# Side-chain replacements in a nanobody against a DUF192 domain-containing protein

Target, a DUF192 domain-containing protein from Pseudomonadota: MTRAGRFGALALAVLWGTASAAASDARLPLRIGPHAFQVELAATPQQRQRGLMGRTHLAADGGMLFVFEQPGRHCFWMHDTPLPLSIAFIDSAGRIASLADMQPRTETPHCPSADVRYALEVRQGEFQRRGITARMQVGGLPQ

Starting nanobody: DVQLVESGGGLVQPGGSLRLSCAASESIASIPMLAWYRQGPGEQRELVAVIQSPDNIYYADSVKGRFTISRDNAKNMVYLLMSNLRPEDTAVYYCNRLGGSPWGQGTQVTVSS

Predicted complex (target, then binder):
Amino acid sequence: MTRAGRFGALALAVLWGTASAAASDARLPLRIGPHAFQVELAATPQQRQRGLMGRTHLAADGGMLFVFEQPGRHCFWMHDTPLPLSIAFIDSAGRIASLADMQPRTETPHCPSADVRYALEVRQGEFQRRGITARMQVGGLPQ
Amino acid sequence: DVQLVESGGGLVQPGGSLRLSCAASESIASIPMLAWYRQGPGEQRELVAVIQSPDNIYYADSVKGRFTISRDNAKNMVYLLMSNLRPEDTAVYYCNRLGGSPWGQGTQVTVSS
């Protein structure tokens, strides 16, 4: 009397997780109040490091959403970034903690006022033009 | 202002490795971004790597995959582990806060056959 081995290899379909997504050419829709943005995603260390470096054009409703694995005081800079940008620092609950305007090709650190899990970069002035301020909720953020 | 002192440079063969150290006179825990720069003979100082945290690191393209920056806030140290060194890596290496001054003496790295 010997029990037959129960190791049938069930080939589980490998779910392609979003963690392995290629460099994001797809736009992510975000909303802040009545305002819509269509943004690029920087979720991997390589994507975050590159950011918008070298970019000379960005649509008025365009931008880049940086997504971090852990909340923190994630500082930003404008190394090799010729476009004038504004940044919104967004906490884990999706609320804007602070905003800043960043001058092109400067290495001055811009740091959030609180721990954040996201940062949204847009053309400089687009937040002000739309009346977007701290405490506003950002919808459409990836979890 | 925090004083940053570089060490660990030397003469090394191509393909070799070196670990540079940067000792701070005060706590670096409150310094958001720390950097290594280098300056070759007759060249302008260039940015090599920047670190805030393990999740927020920048490398210049010329060193990506070969150099590793790290920081130890408890020891007030910044490190640059350089591997697979090439003759074009020959330079004086400097540590500083990003965008900061003054500059230290640096540490010479020479890669020669």

The target site comprises helical residues P45, R48 and Q49 and loop residues M53, F68–Q70, H74–W77, H79, D80, E107–P109 and C111. Numbering is sequential along each chain, without an antibody scheme, and all replacements are in the nanobody. Every structure and binding outcome here is computed, and none is measured experimentally.

## V to I at position 50, Y to T at position 58

In CDR2, V50 rests against target W77, while Y58 packs against target Q49, M53, W77 and H79 and hydrogen-bonds to H79. With these replacements, predicted affinity falls far below that of the starting design, which is retained. No reliable complex emerges. Threonine probably cannot span the surface that tyrosine covers, although isoleucine may also crowd the tryptophan.

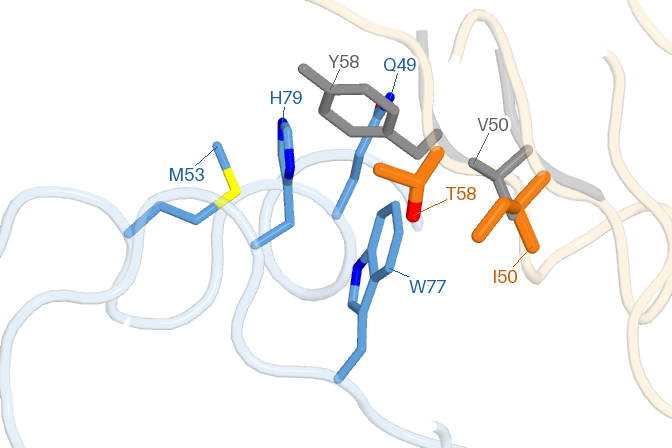
Positions 50 (V to I) and 58 (Y to T) beside target Q49, M53, W77 and H79, with old side chains gray, new ones orange and target residues blue. The close-ups each come from a single predicted structure, whose polar contacts are dashed; the description keeps to bonds found in a majority of the models.

## P to I at position 32, Y to N at position 59, L to E at position 98

P32 in CDR1 lies against target C75 and C111, Y59 in CDR2 grazes target Q49, and L98 in CDR3 meets target W77 and E107. The variant appears to bind far more weakly than the starting design in the model, and is dropped. Its placement is uncertain. Glutamate could be repelled by E107, and losing proline could loosen CDR1, but the effects cannot be separated.

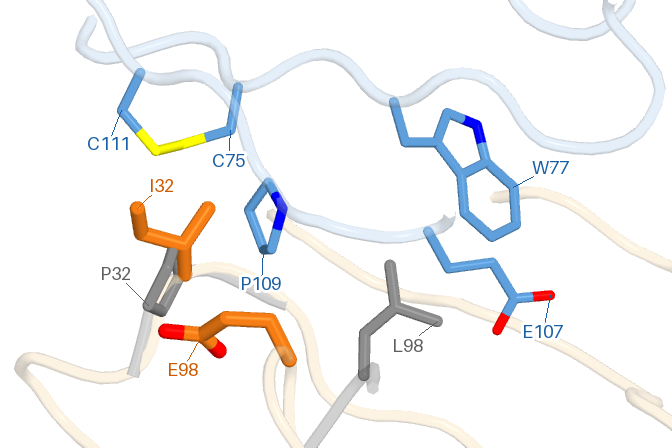
Positions 32 (P to I) and 98 (L to E), overlaid on the earlier pose, with target C75, W77, E107, P109 and C111.

## D to E at position 55, I to Y at position 57

Within CDR2, D55 hydrogen-bonds through its backbone to target R48 and sits near the like-charged target E69. I57 only brushes target Q49. Predicted affinity increases, making this the best design so far.

E55 keeps the R48 bond and, despite the nearby negative charge, packs against target E69 and hydrogen-bonds to the backbone of E69 and Q70. Y57 settles against target P45. Nanobody N56 gains contact with target F68, while Y58 leaves target Q49. Glutamate's extra methylene plausibly brings the loop backbone within reach, though tyrosine may share the credit.

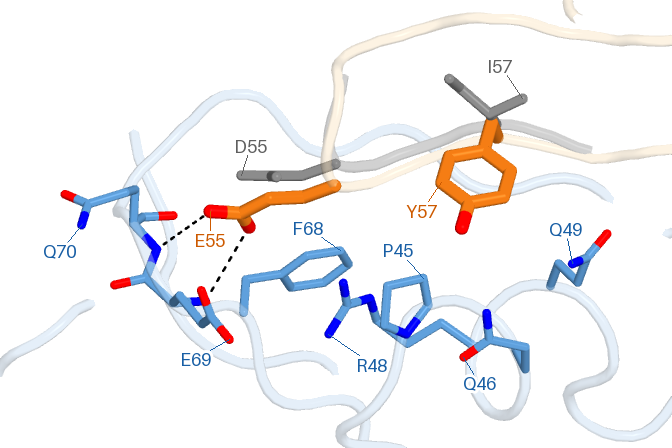
Positions 55 (D to E) and 57 (I to Y) with target P45, R48, Q49, F68, E69 and Q70.

## Q to M at position 52, Y to F at position 59, L to V at position 98

Q52 in CDR2 packs against target H74 and C75 and hydrogen-bonds to the C75 backbone. The backbone of Y59 bonds to target Q49, and L98 contacts target W77 and E107. With these replacements, affinity is expected to rise again, and all three are carried forward.

M52 now lies against target W77, F59 adds packing to its Q49 bond, and V98 largely withdraws. Nanobody P32 reaches target P109, S53 hydrogen-bonds to target H74, and E55 meets target F68. Flexible, nonpolar methionine should suit the tryptophan ring, but its contribution is not isolated.

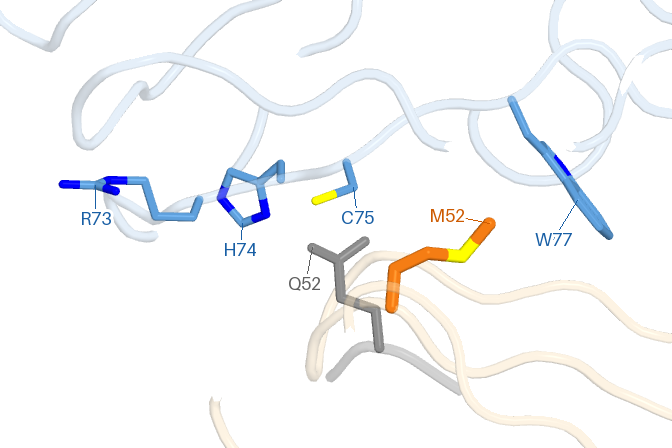
Position 52 (Q to M) with target R73, H74, C75 and W77.

## V to F at position 50, E to D at position 55

V50 contacts target W77. E55 bonds to the backbone of target E69 and Q70, packs against F68 and E69, and here forms a salt bridge with R48. The variant is predicted to bind far less strongly than the best design so far, and is discarded. The model cannot place it reliably. Phenylalanine may be too bulky beside W77, and aspartate shortens the reach toward the target loop.

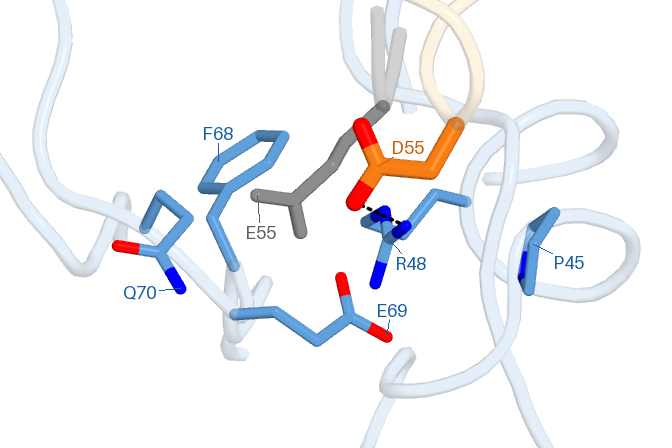
Position 55 (E to D) with target P45, R48, F68, E69 and Q70.

## Y to T at position 57, F to H at position 59

Y57 rests on target P45, and F59 has both packing and a backbone bond with target Q49. Computed affinity roughly matches that of the best design so far, which stays in place. T57 loses P45 and merely skims Q49, whereas H59 trades packing for a side-chain hydrogen bond to Q49. Losses and gains may offset each other.

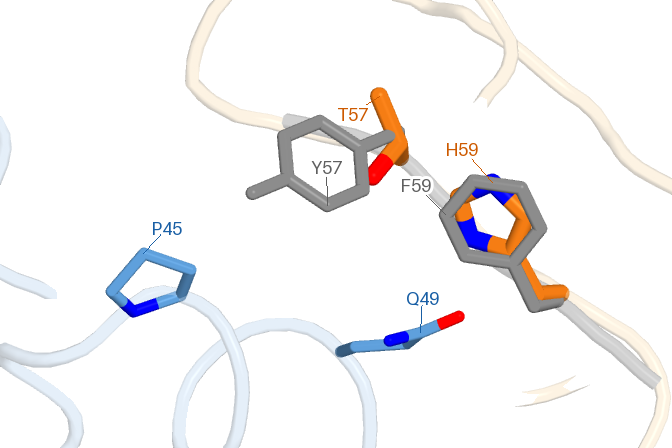
Positions 57 (Y to T) and 59 (F to H) with target P45 and Q49.

## M to W at position 33

M33 in CDR1 fits against target W77 and P109. With tryptophan here, predicted affinity drops sharply, so methionine stays. No dependable binding mode is found, suggesting that a rigid double ring cannot fit where a flexible chain does.

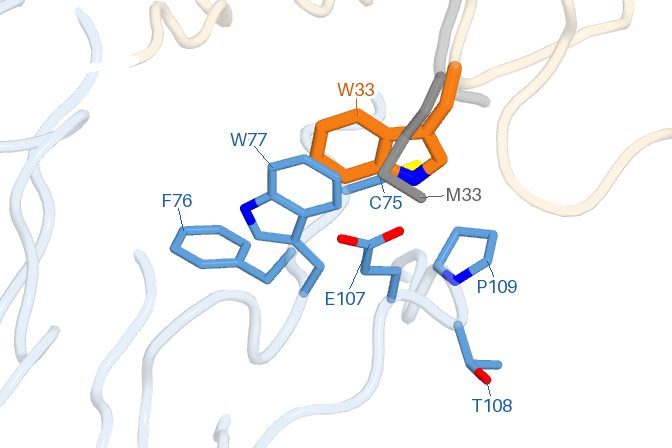
Position 33 (M to W) with target C75–W77 and E107–P109.

## P to W at position 32, E to Q at position 55

P32 packs against target C75, P109 and C111, while E55 engages target R48 and F68–Q70. The modelled variant appears to bind far more weakly than the best design so far, and is set aside. Its orientation is unresolved. Tryptophan may overfill the space around proline, and glutamine removes the charge that pairs with R48. Either could be responsible.

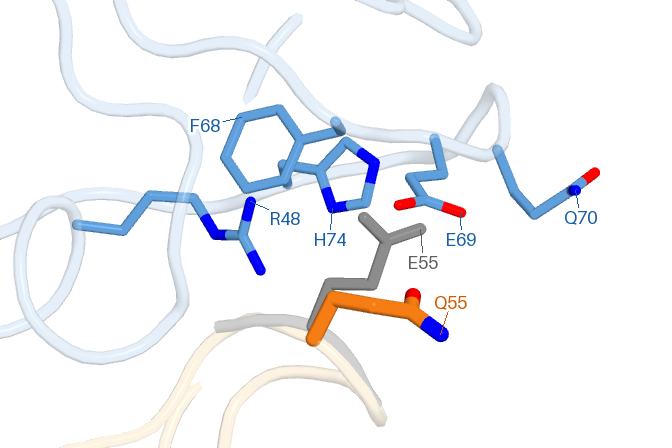
Position 55 (E to Q), overlaid on the earlier pose, with target R48, F68–Q70 and H74.

## F to N at position 59

F59 lays its ring against target Q49 and hydrogen-bonds to it through the backbone. Predicted affinity increases, and this becomes the best design so far. N59 keeps the bond but not the packing, and nanobody Y57 loosens from target P45. These contacts do not explain the gain, but they suggest that the ring is dispensable.

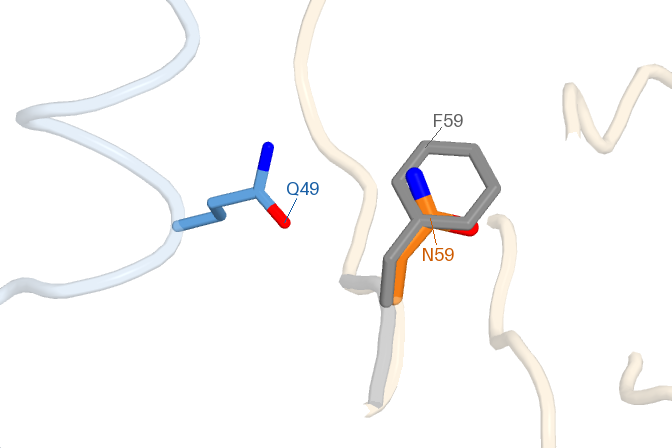
Position 59 (F to N) with target Q49.

## E to D at position 55, Y to H at position 58, N to Q at position 59

E55 engages target R48 and F68–Q70. Y58 covers target M53, W77 and H79, hydrogen-bonding to the last, and the N59 backbone bonds to target Q49. With these replacements, affinity is expected to fall steeply, and none is kept. No credible complex is obtained. Shortening two well-connected side chains at once is a plausible cause.

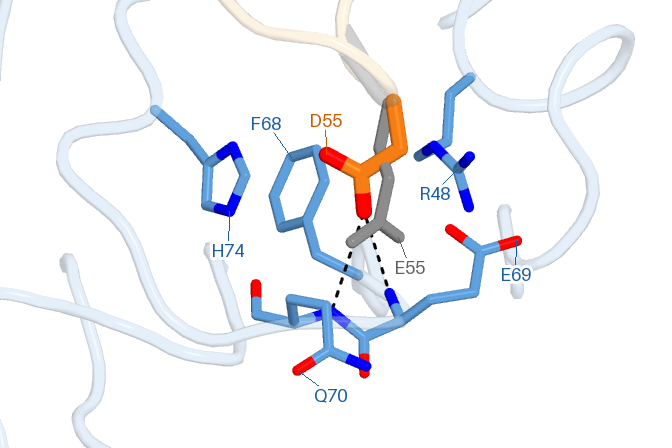
Position 55 (E to D) with target R48, F68–Q70 and H74.

## M to F at position 33

M33 contacts target W77 and P109. The phenylalanine variant is predicted to bind less strongly than the best design so far, and is not adopted. F33 keeps both contacts and adds target C75 and F76, but nanobody M52 loses a contact it has by now made with C75. The ring may disturb neighboring packing, a milder version of the crowding inferred for tryptophan.

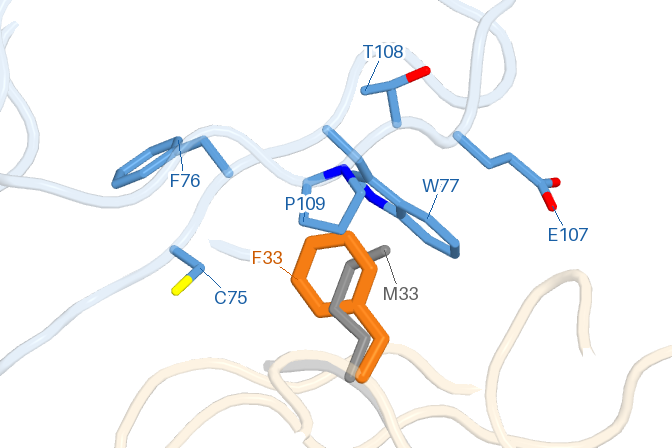
Position 33 (M to F) with target C75–W77 and E107–P109.

## Y to H at position 57

Y57 now only grazes target P45 and Q49. Computed affinity decreases greatly with histidine, so tyrosine remains. H57 retains just a faint contact with Q49. So small a change in contacts does not account for the loss, especially as threonine is tolerated here alongside H59.

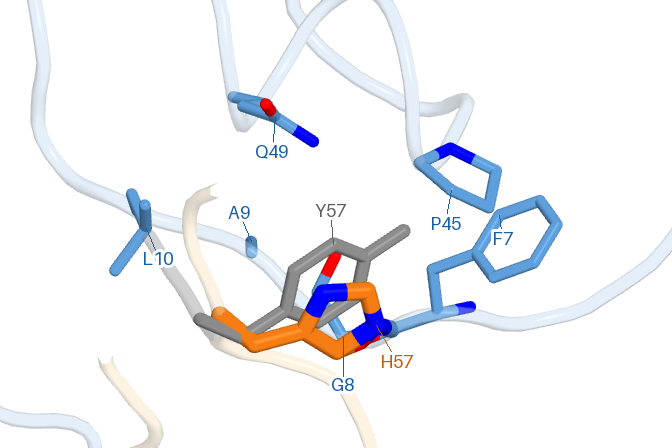
Position 57 (Y to H) with target F7–L10, P45 and Q49.

## E to W at position 55, Y to S at position 57

E55 holds the backbone of target E69 and Q70, and Y57 lightly touches target P45 and Q49. With these replacements, predicted affinity falls a long way, and both are rejected.

W55 keeps its backbone bond to target R48 and packs against Q70, but loses the hydrogen bonds to the loop. S57 just skims Q49. Nanobody Y58 regains target Q49, while M52 leaves target C75. Bulk seems a poor substitute for glutamate's bonds, although serine may contribute.

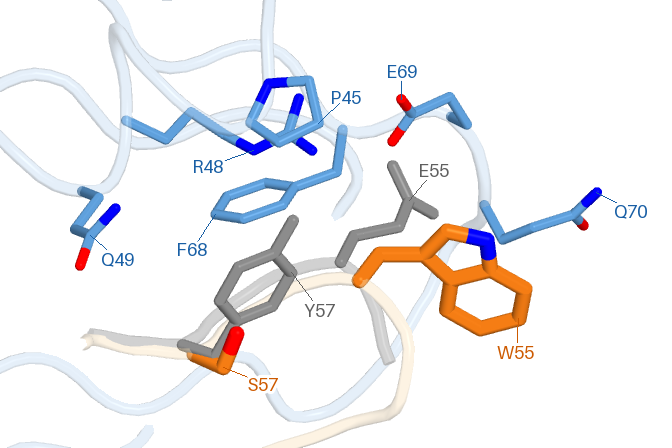
Positions 55 (E to W) and 57 (Y to S) with target P45, R48, Q49 and F68–Q70.

## Y to Q at position 57, N to T at position 59

Y57 brushes target P45 and Q49, and the N59 backbone bonds to Q49. In the model, this variant appears to bind far less strongly than the best design so far, which is retained. Q57 still grazes Q49, T59 preserves the bond, and nanobody Y58 gains packing against Q49. The contacts offer no clear explanation.

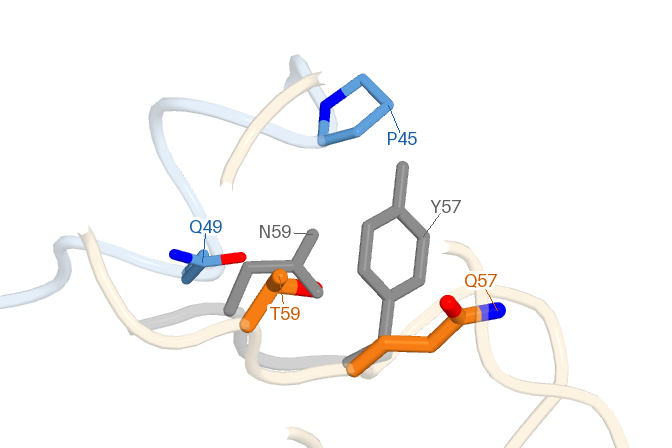
Positions 57 (Y to Q) and 59 (N to T) with target P45 and Q49.

## S to N at position 53

Nanobody S53, in CDR2, hydrogen-bonds to target H74. Predicted affinity decreases with asparagine, and serine is kept. N53 still bonds to H74 and nanobody Y57 returns to target P45, but M52 loses target C75. The larger side chain may shift CDR2 unfavorably.

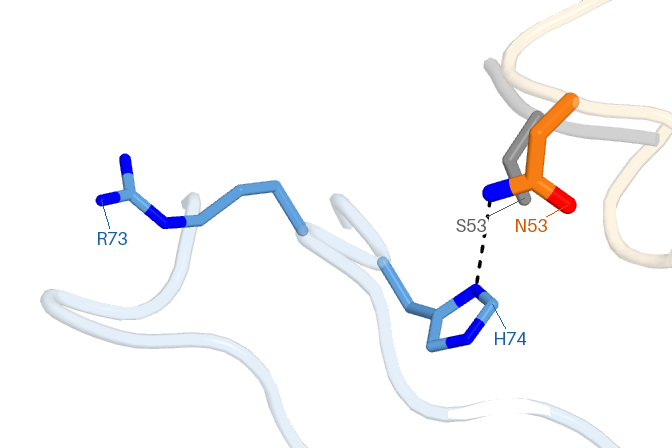
Position 53 (S to N) with target R73 and H74.

## E to H at position 55, N to Y at position 59

E55 contacts target R48 and F68–Q70, while N59 bonds to target Q49. With these replacements, affinity is expected to decline steeply, and neither is carried forward.

Both positions keep their backbone bonds, but H55 loses its hold on F68–Q70. Nanobody Y58 exchanges target M53 for Q49, and M33 gains target C75. Losing the loop contacts is a likely factor, though the return to tyrosine may also cost something.

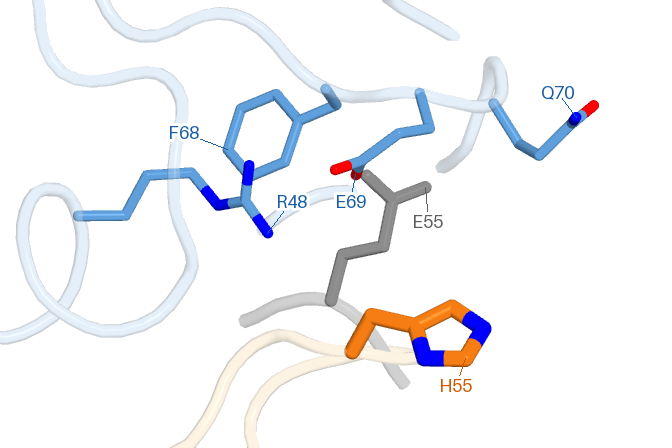
Position 55 (E to H) with target R48 and F68–Q70.

## P to T at position 32, V to Q at position 50, V to T at position 98

P32 packs against target C75, P109 and C111, V50 meets target W77, and V98 is only marginally in contact with target E107. The variant is predicted to bind far more weakly than the best design so far, and is dropped. No trustworthy arrangement emerges. All three replacements add polar groups at or near a largely nonpolar patch, where shedding water may be costly.

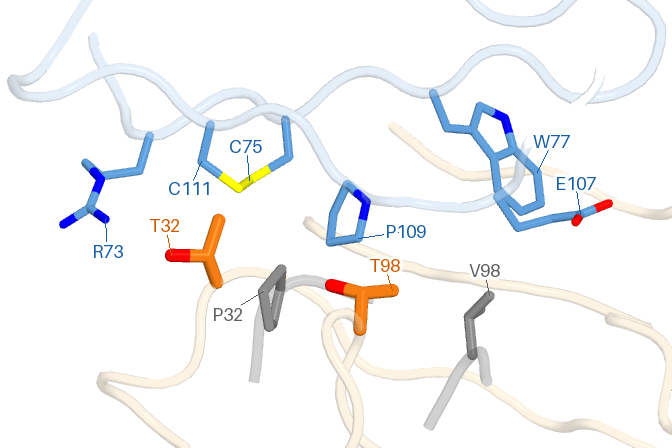
Positions 32 (P to T) and 98 (V to T) with target R73, C75, W77, E107, P109 and C111.

## The resulting design and the target's preferences

The best design overall carries Q to M at position 52, D to E at position 55, I to Y at position 57, Y to N at position 59 and L to V at position 98. Its modelled interface is confident, and its predicted binding is far stronger than that of the starting nanobody.

Final nanobody: DVQLVESGGGLVQPGGSLRLSCAASESIASIPMLAWYRQGPGEQRELVAVIMSPENYYNADSVKGRFTISRDNAKNMVYLLMSNLRPEDTAVYYCNRVGGSPWGQGTQVTVSS

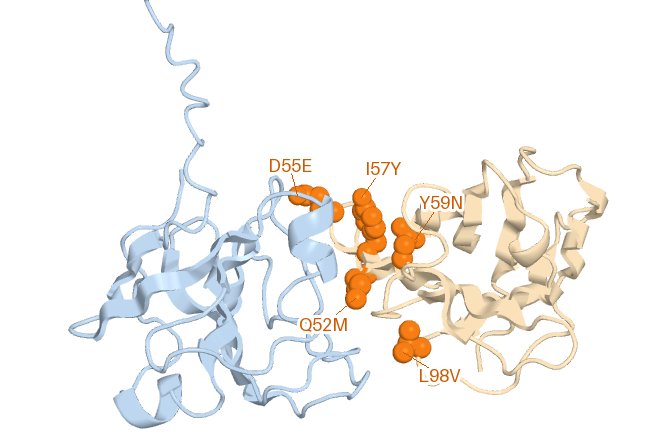
The whole final complex, with the target pale blue, the nanobody pale orange and side chains that differ from the start as orange spheres.

The predictions favor a close-fitting nonpolar surface around target W77, supplied by nanobody M33, framework L47, V50 and M52, with P32 against target C75, P109 and C111. They also favor tyrosine at position 58, which combines broad packing with a hydrogen bond to target H79. Evidence for positions 32, 50, 52 and 58 comes only from combined replacements, and L47 is untested.

Around this core, the predictions favor glutamate at position 55 to reach the backbone of target E69 and Q70, and small, polar serine at position 53 for target H74. Nanobody N56, never varied, bonds to the target C75 backbone. Y57 and N59 are preferred for reasons their sparse contacts leave unclear.

The changes to avoid are aromatic rings at position 33, asparagine at position 53, histidine at position 57 and, less certainly, added bulk or polarity at positions 32 and 50 or the loss of E55 or Y58. Additional contacts alone do not ensure better predicted binding.